# Reading the interface of a minibinder for a death-on-curing toxin

The target is a type II toxin-antitoxin system death-on-curing family toxin from Carnobacteriaceae, or possibly one domain of it: MIVYLTEKEIILINAFVIAKINPKEQIGVKVPTALSMCVEQPKQFVFGQELYPKLEDKAAILFELLVNKHCFFNGNKRTAAVSLDIFLKKNERTLACSNKELVGFTIDLAEKRGNDKISHNEIVEWIKNHSSKLK

The starting design is a 63-residue minibinder: MEELLRRYGLSEEHIKFARKVYDELVEEFGEAEGKRRFLFKAEQVFGEKSKFANLKSEKVKLN

A model of the two together, with the target as the first chain:
Amino acid sequence: MIVYLTEKEIILINAFVIAKINPKEQIGVKVPTALSMCVEQPKQFVFGQELYPKLEDKAAILFELLVNKHCFFNGNKRTAAVSLDIFLKKNERTLACSNKELVGFTIDLAEKRGNDKISHNEIVEWIKNHSSKLK
Amino acid sequence: MEELLRRYGLSEEHIKFARKVYDELVEEFGEAEGKRRFLFKAEQVFGEKSKFANLKSEKVKLN
Repeated sequence: MIVYLTEKEIILINAFVIAKINPKEQIGVKVPTALSMCVEQPKQFVFGQELYPKLEDKAAILFELLVNKHCFFNGNKRTAAVSLDIFLKKNERTLACSNKELVGFTIDLAEKRGNDKISHNEIVEWIKNHSSKLK
Repeated sequence: MEELLRRYGLSEEHIKFARKVYDELVEEFGEAEGKRRFLFKAEQVFGEKSKFANLKSEKVKLN
């Protein structure tokens, strides 16, 4: 059974990231409906079937939305990266990559557009290739 | 809880915000599980052994 992050937990992650890195920046939710969507999308069913059935599918859509929907006043990319790692750890996996690799992919996801845009399936494959079992 | 966050260097304003979230997690999940969820996130962001200990030095542009 998948253990999901709640809105409150992601709000806490945002607050902690801001406090650690840029404590003068405003913490908190800028777009509450966007945050609600980020939390609920990994759980969605269409025609009685999960839209995102595997752990990596769920992790990928959570990560993508947190990067791109700008739920928070500040720290959206870092909140997304930390949330991805914590989500994986709650489900017996961990990121197995350097911080440089994670930061680079997060920036690419946020900034690439058009023909260069990173697809959902590319995010899924990146997570599979840069995570391992926790234990 | 507040003393741990002070040792991590959080301002009193940020500790007050975190206390509100702590109380909400305890309300939703109960005292033991709510506390566990809160402390795990603190350790992941502020702990010296965490993957994210060096985020400051990576010069990642945020929003």

The site is mostly helical. On one side, the target presents Leu12, Phe16 and Ala19, flanked by Lys8, Glu9 and Lys20. On the other, it presents a stretch from Lys77 to Lys90 and the region around Asn99.

Structures and outcomes here are all computed, with nothing measured in a laboratory. Each variant is compared with the baseline, the best design so far. Edits always refer to binder residues.

## The helical faces around target Ile86 and Phe16

Q: Binder Phe40, in helix 3, rests against target Ile86 and Lys89. Does F40I raise, lower or preserve predicted binding?

A: It lowers it sharply, and the variant cannot be placed confidently on the target. Isoleucine is also hydrophobic, so the ring's reach or flat shape probably matters.

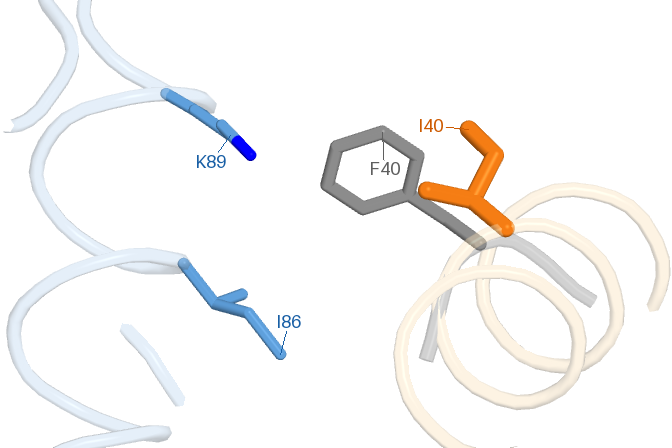
F40I laid onto the baseline's pose, with the old side chain gray, the new one orange, and target Ile86 and Lys89 blue. Dashes in these pictures mark polar contacts in a single prediction; a bond that most other predictions lack is treated as absent in the text.

Q: Binder Leu10, in a loop, lies against target Phe16 and Ala19. Will L10A let the binder engage the target more strongly?

A: No, predicted binding is far weaker, and no reliable pose emerges. Alanine is probably too short to cover this nonpolar patch.

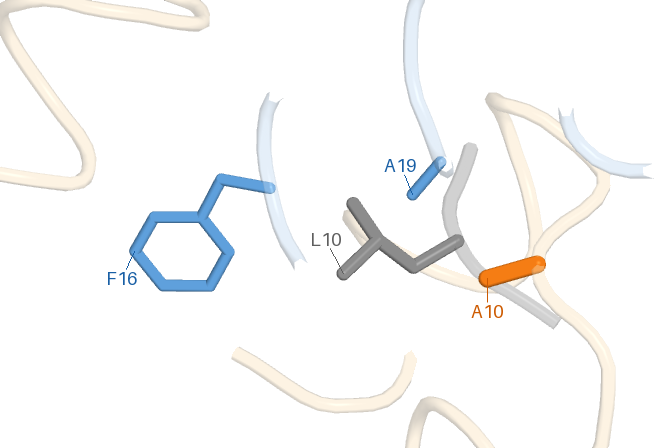
L10A beside target Phe16 and Ala19.

Q: Binder Ala42, in helix 3, touches target Phe16. Does A42G leave binding intact?

A: No, it impairs predicted binding. Glycine only grazes the ring, and binder Lys61 loses its backbone hydrogen bond to target Lys77. Removing the methyl group likely costs both packing and helix stability.

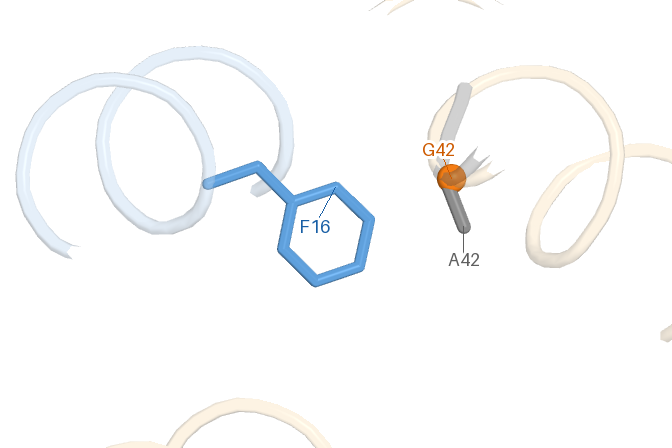
A42G beside target Phe16.

Q: Binder Ala18, in helix 2, just brushes target Leu12 and Phe16. Does A18W raise, lower or preserve predicted binding?

A: It lowers it greatly, leaving the pose uncertain. Light contact need not mean spare room, and tryptophan may simply not fit.

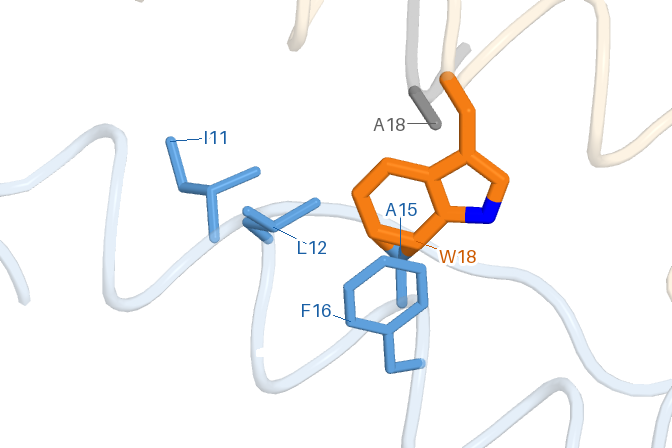
A18W among target Ile11, Leu12, Ala15 and Phe16.

Q: L10Q puts glutamine where binder Leu10 covers target Phe16 and Ala19. Will the binder engage more strongly?

A: No, less strongly in the prediction. Glutamine keeps only faint contact with target Ala19, and hydrogen bonds at the binder's tail rearrange. The loss is milder than with alanine, suggesting that length helps but hydrophobicity also matters.

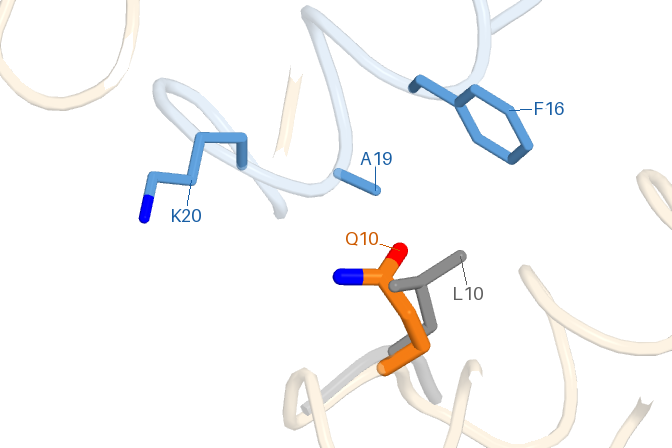
L10Q near target Phe16, Ala19 and Lys20.

## Around target Lys89, Arg78 and Val82

Q: Binder Gln44, in helix 3, contacts target Ile86 and hydrogen-bonds to target Lys89. Does Q44E leave binding intact?

A: Yes, and predicted binding improves. Glutamate packs against both residues and forms a salt bridge with the lysine, while binder Val45 gains contact with target Val17. In this background, the attraction may outweigh repulsion from nearby target Asp85. Q44E joins the baseline.

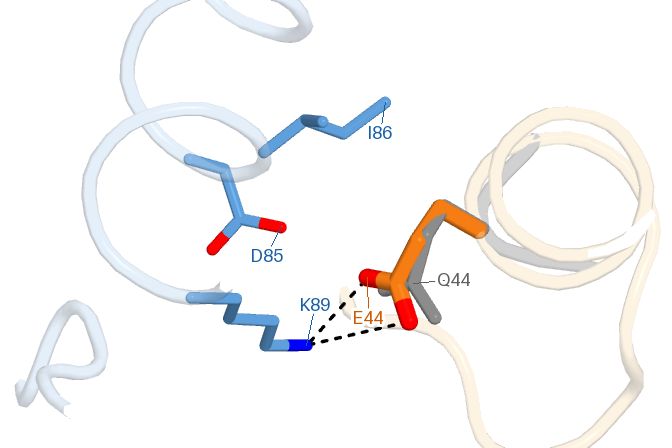
Q44E with target Asp85, Ile86 and Lys89.

Q: Binder Val60, in the tail loop, grazes target Arg78. Does V60N raise, lower or preserve predicted binding?

A: It preserves it. Asparagine makes no lasting target contact, and the valine probably has little to lose. The baseline keeps Val60.

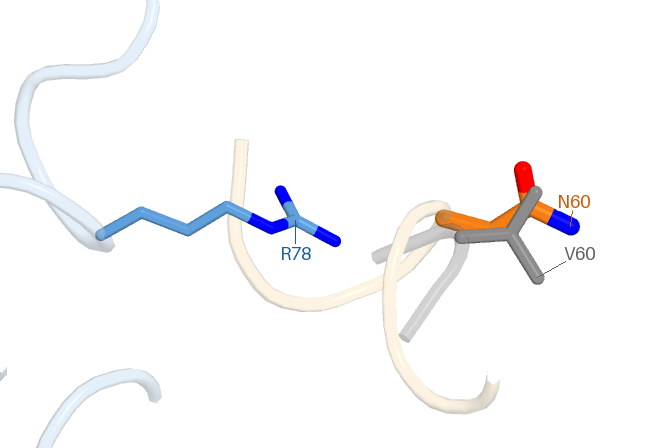
V60N near target Arg78.

Q: Binder Leu55, in helix 4, sits against target Ile21 and Arg78. Will L55V strengthen engagement?

A: No, the modelled interaction is much weaker. Valine scarcely reaches target Ile21, and binder Asn63 loses a hydrogen bond to the backbone of target Gly75. Valine's shorter reach and poorer fit in helices could both contribute.

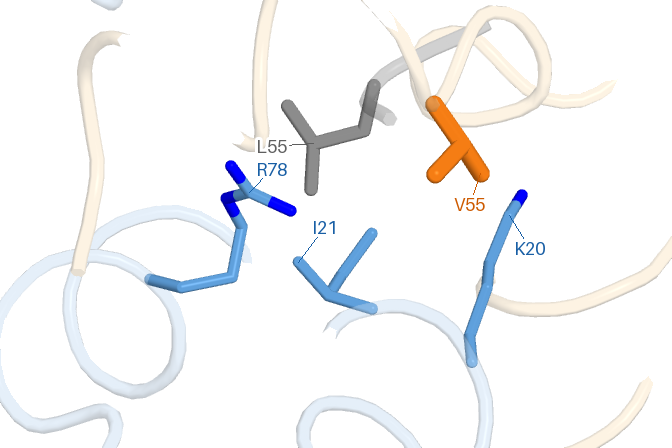
L55V with target Lys20, Ile21 and Arg78.

Q: Binder Phe52, in a loop, nestles among target Ala81, Val82, Asp85 and Leu102. Does F52N leave binding intact?

A: No, it severely impairs predicted binding, with no dependable pose to inspect. A small polar amide presumably cannot replace a ring on this largely nonpolar surface.

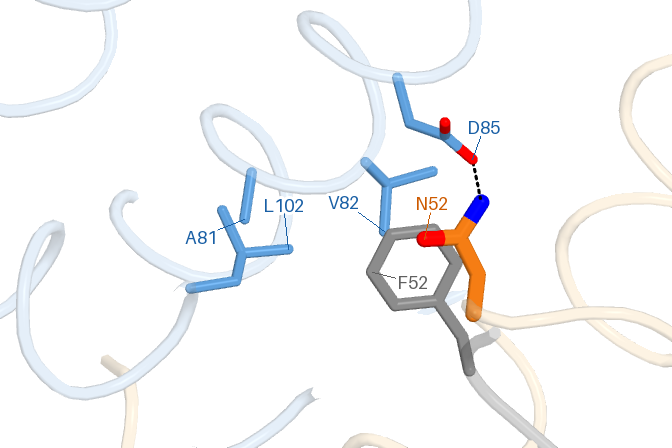
F52N among target Ala81, Val82, Asp85 and Leu102.

## Target Phe16 and the flanks at Asn99 and Lys8

Q: A42W puts tryptophan where binder Ala42 meets target Phe16. Does it raise, lower or preserve predicted binding?

A: It lowers it steeply, and the binder's placement becomes uncertain. Since glycine also does worse than alanine, the space seems suited to about a methyl group.

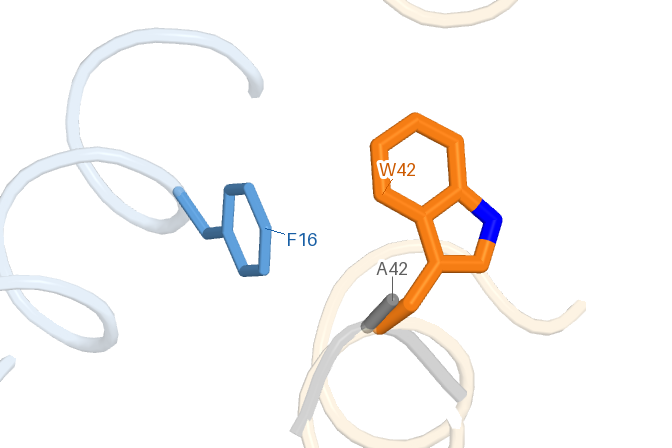
A42W beside target Phe16.

Q: Binder Lys51, in a loop, touches target Leu95 and hydrogen-bonds to the backbone of target Cys97, while its own backbone bonds to target Asn99. Will K51R let the binder engage more strongly?

A: Yes, predicted binding is stronger. Arginine keeps those hydrogen bonds and adds a side-chain bond to target Asn99. Its broad guanidinium group may thus more than offset the lost contacts with target Leu95 and, elsewhere, target Ala81 and Gly75. K51R is carried forward.

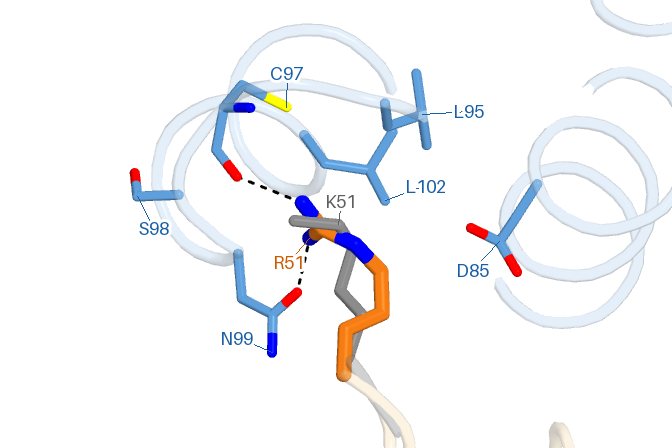
K51R with target Asp85, Leu95, Cys97 and Asn99.

Q: Binder Glu24, in helix 2, lies along target Lys8. Does E24W leave binding intact?

A: No, predicted binding suffers badly. Tryptophan still touches the lysine, but binder Glu28 loses its salt bridge to it. This edge of the target appears to prefer acidic partners to aromatic bulk.

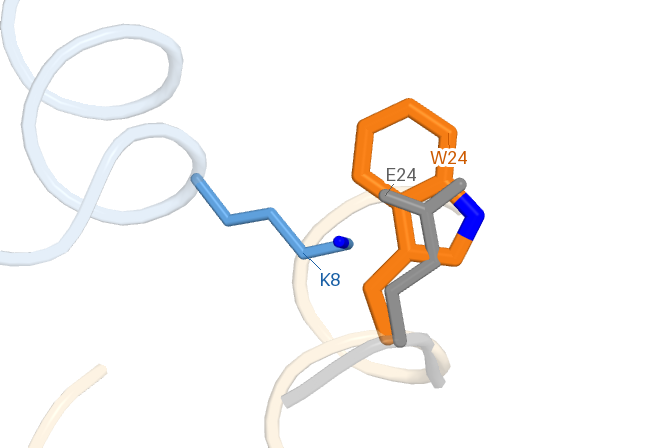
E24W beside target Lys8.

Q: Binder Phe52 now contacts target Val82, Asp85 and Leu102. Does F52M raise, lower or preserve predicted binding?

A: It lowers it greatly, yielding no trustworthy pose. Flexible, nonpolar methionine falls short just as asparagine does, which points to a need for the rigid aromatic shape.

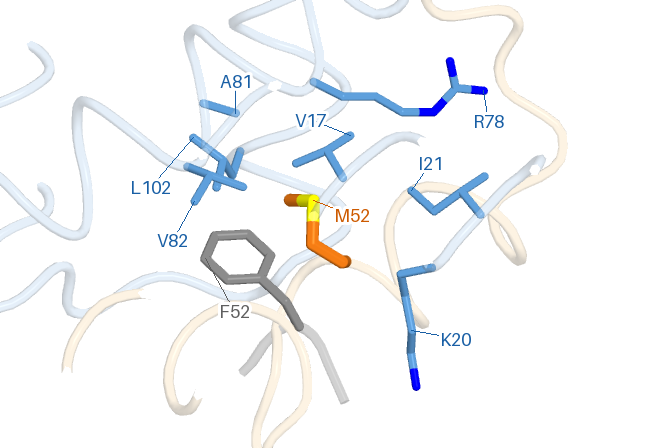
F52M with nearby target residues including Arg78, Ala81, Val82 and Leu102.

Q: Binder Arg51 hydrogen-bonds to target Asn99 and the backbone of target Cys97. Will R51D strengthen engagement?

A: No, computed binding is far weaker. Aspartate merely brushes target Asn99. Its short side chain cannot donate hydrogen bonds as lysine and arginine can, and its charge may be unwelcome near target Asp85.

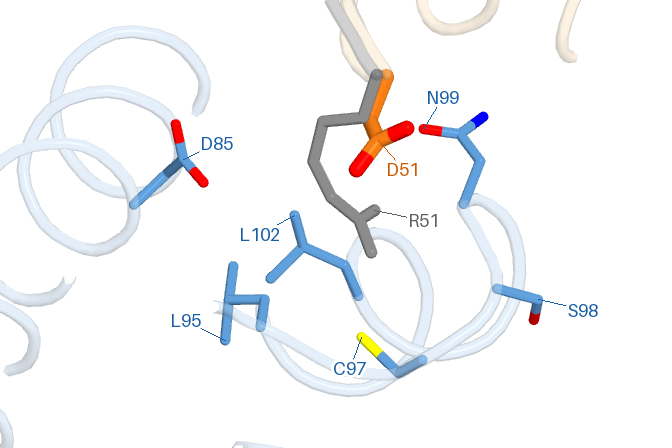
R51D with target Asp85, Leu95, Cys97 and Asn99.

## Binder helix 3 and the C-terminal stretch

Q: Binder Lys41, in helix 3, packs among target Glu9, Leu12, Ile13, Phe16 and Ile86. It forms a salt bridge with that glutamate but lies close to target Lys90. Does K41I leave binding intact?

A: Yes, and it improves predicted binding. Isoleucine keeps the packing partners while shedding both the salt bridge and the repulsion from target Lys90. Binder Ala18 also settles against target Phe16, and binder Arg51 pairs with target Asp85. These mostly nonpolar surroundings likely suit a hydrocarbon better than a charge. K41I enters the baseline.

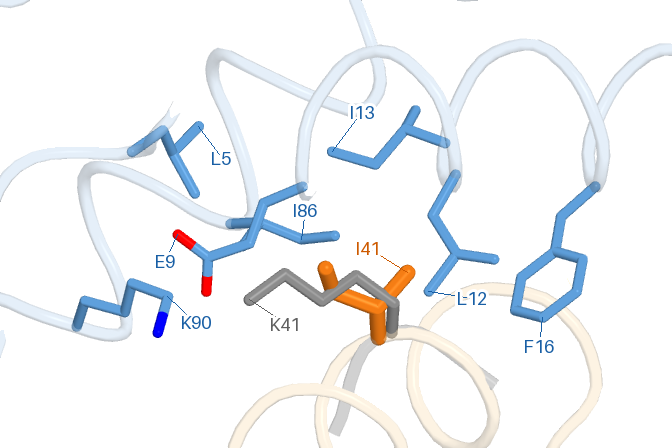
K41I among target Glu9, Leu12, Ile13, Phe16, Ile86 and Lys90.

Q: Binder Leu62, in the tail, leans on target Lys77 and Arg78, with a backbone hydrogen bond to the lysine. Does L62N raise, lower or preserve predicted binding?

A: It preserves it. Asparagine only skims both residues, and binder Lys56 loses its hydrogen bond to the backbone of target Lys20, so these contacts seem dispensable. The baseline keeps Leu62.

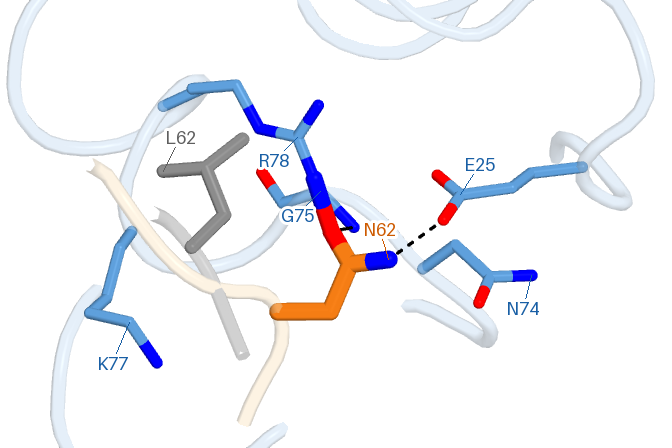
L62N near target Gly75, Lys77 and Arg78.

Q: Binder Phe46, in helix 3, meets target Phe16 and Lys20. Will F46I let the binder engage more strongly?

A: No, about as strongly in the prediction. Isoleucine touches the same residues, with contacts gained and lost elsewhere. A hydrophobic side chain without a ring appears sufficient, though the edit is not carried forward.

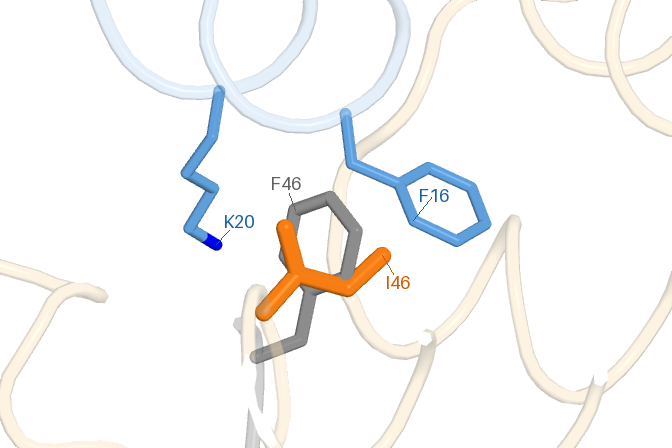
F46I beside target Phe16 and Lys20.

Q: Binder Glu58, in helix 4, makes only glancing contact with target Asn99. Does E58K leave binding intact?

A: Yes, predicted binding is essentially untouched. Lysine finds no steady partner, so this position is probably too peripheral for charge to matter. The baseline retains Glu58.

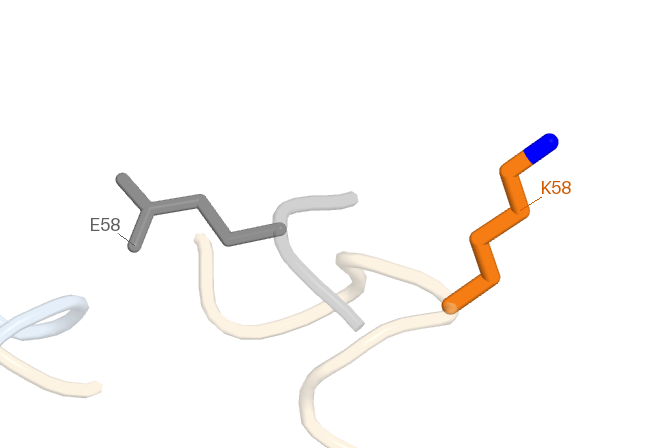
E58K with the old binder laid onto the new pose and no target residue close enough to draw.

Q: Binder Glu44 packs against target Ile86 and forms a salt bridge with target Lys89, near target Asp85. Does the reversal E44Q raise, lower or preserve predicted binding?

A: It preserves it. Glutamine still touches target Ile86 and trades the salt bridge for a hydrogen bond. Glutamate's earlier advantage may depend on the surrounding sequence, but the contacts do not settle why. The baseline keeps Glu44.

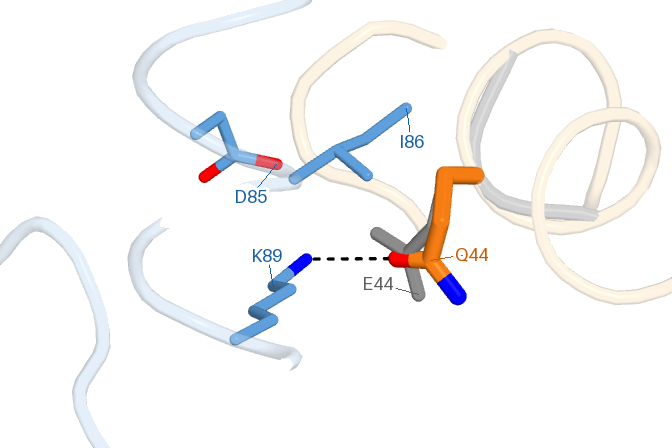
E44Q with target Asp85, Ile86 and Lys89.

## The whole interface

The best design carries K41I, Q44E and K51R, and is predicted to bind far better than the start: MEELLRRYGLSEEHIKFARKVYDELVEEFGEAEGKRRFLFIAEEVFGEKSRFANLKSEKVKLN

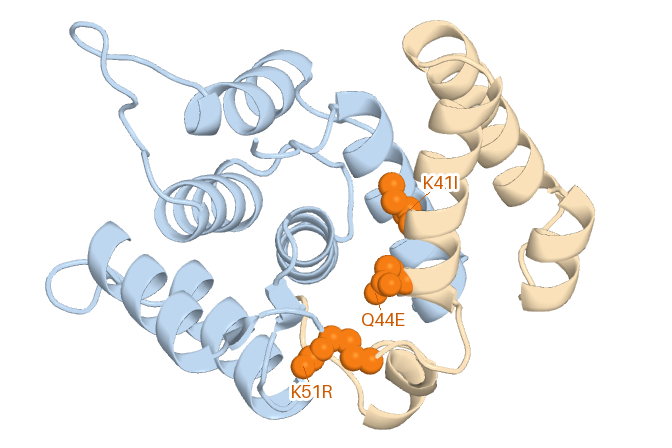
The final complex, with the target pale blue, the binder pale orange, and side chains that differ from the start as orange spheres.

The predictions favor closely fitted nonpolar side chains around target Phe16: leucine at binder position 10, isoleucine at 41, and small alanines at 18 and 42. They also favor phenylalanine at binder positions 40 and 52, facing target Ile86 and Val82 respectively, and leucine at 55 against target Ile21.

At the polar edges, they favor arginine at binder position 51 for hydrogen bonds to target Cys97 and Asn99, and glutamate at 24 beside target Lys8. In the final background, binder position 44 accepts glutamate or glutamine, and 46 accepts phenylalanine or isoleucine. Binder positions 58, 60 and 62 tolerate the edits tried.

The binder changes to avoid, by these predictions, are tryptophan at 18, 24 or 42, glycine at 42, aspartate at 51, a small or polar residue at 10, a shorter one at 55, and removal of the ring at 40 or 52.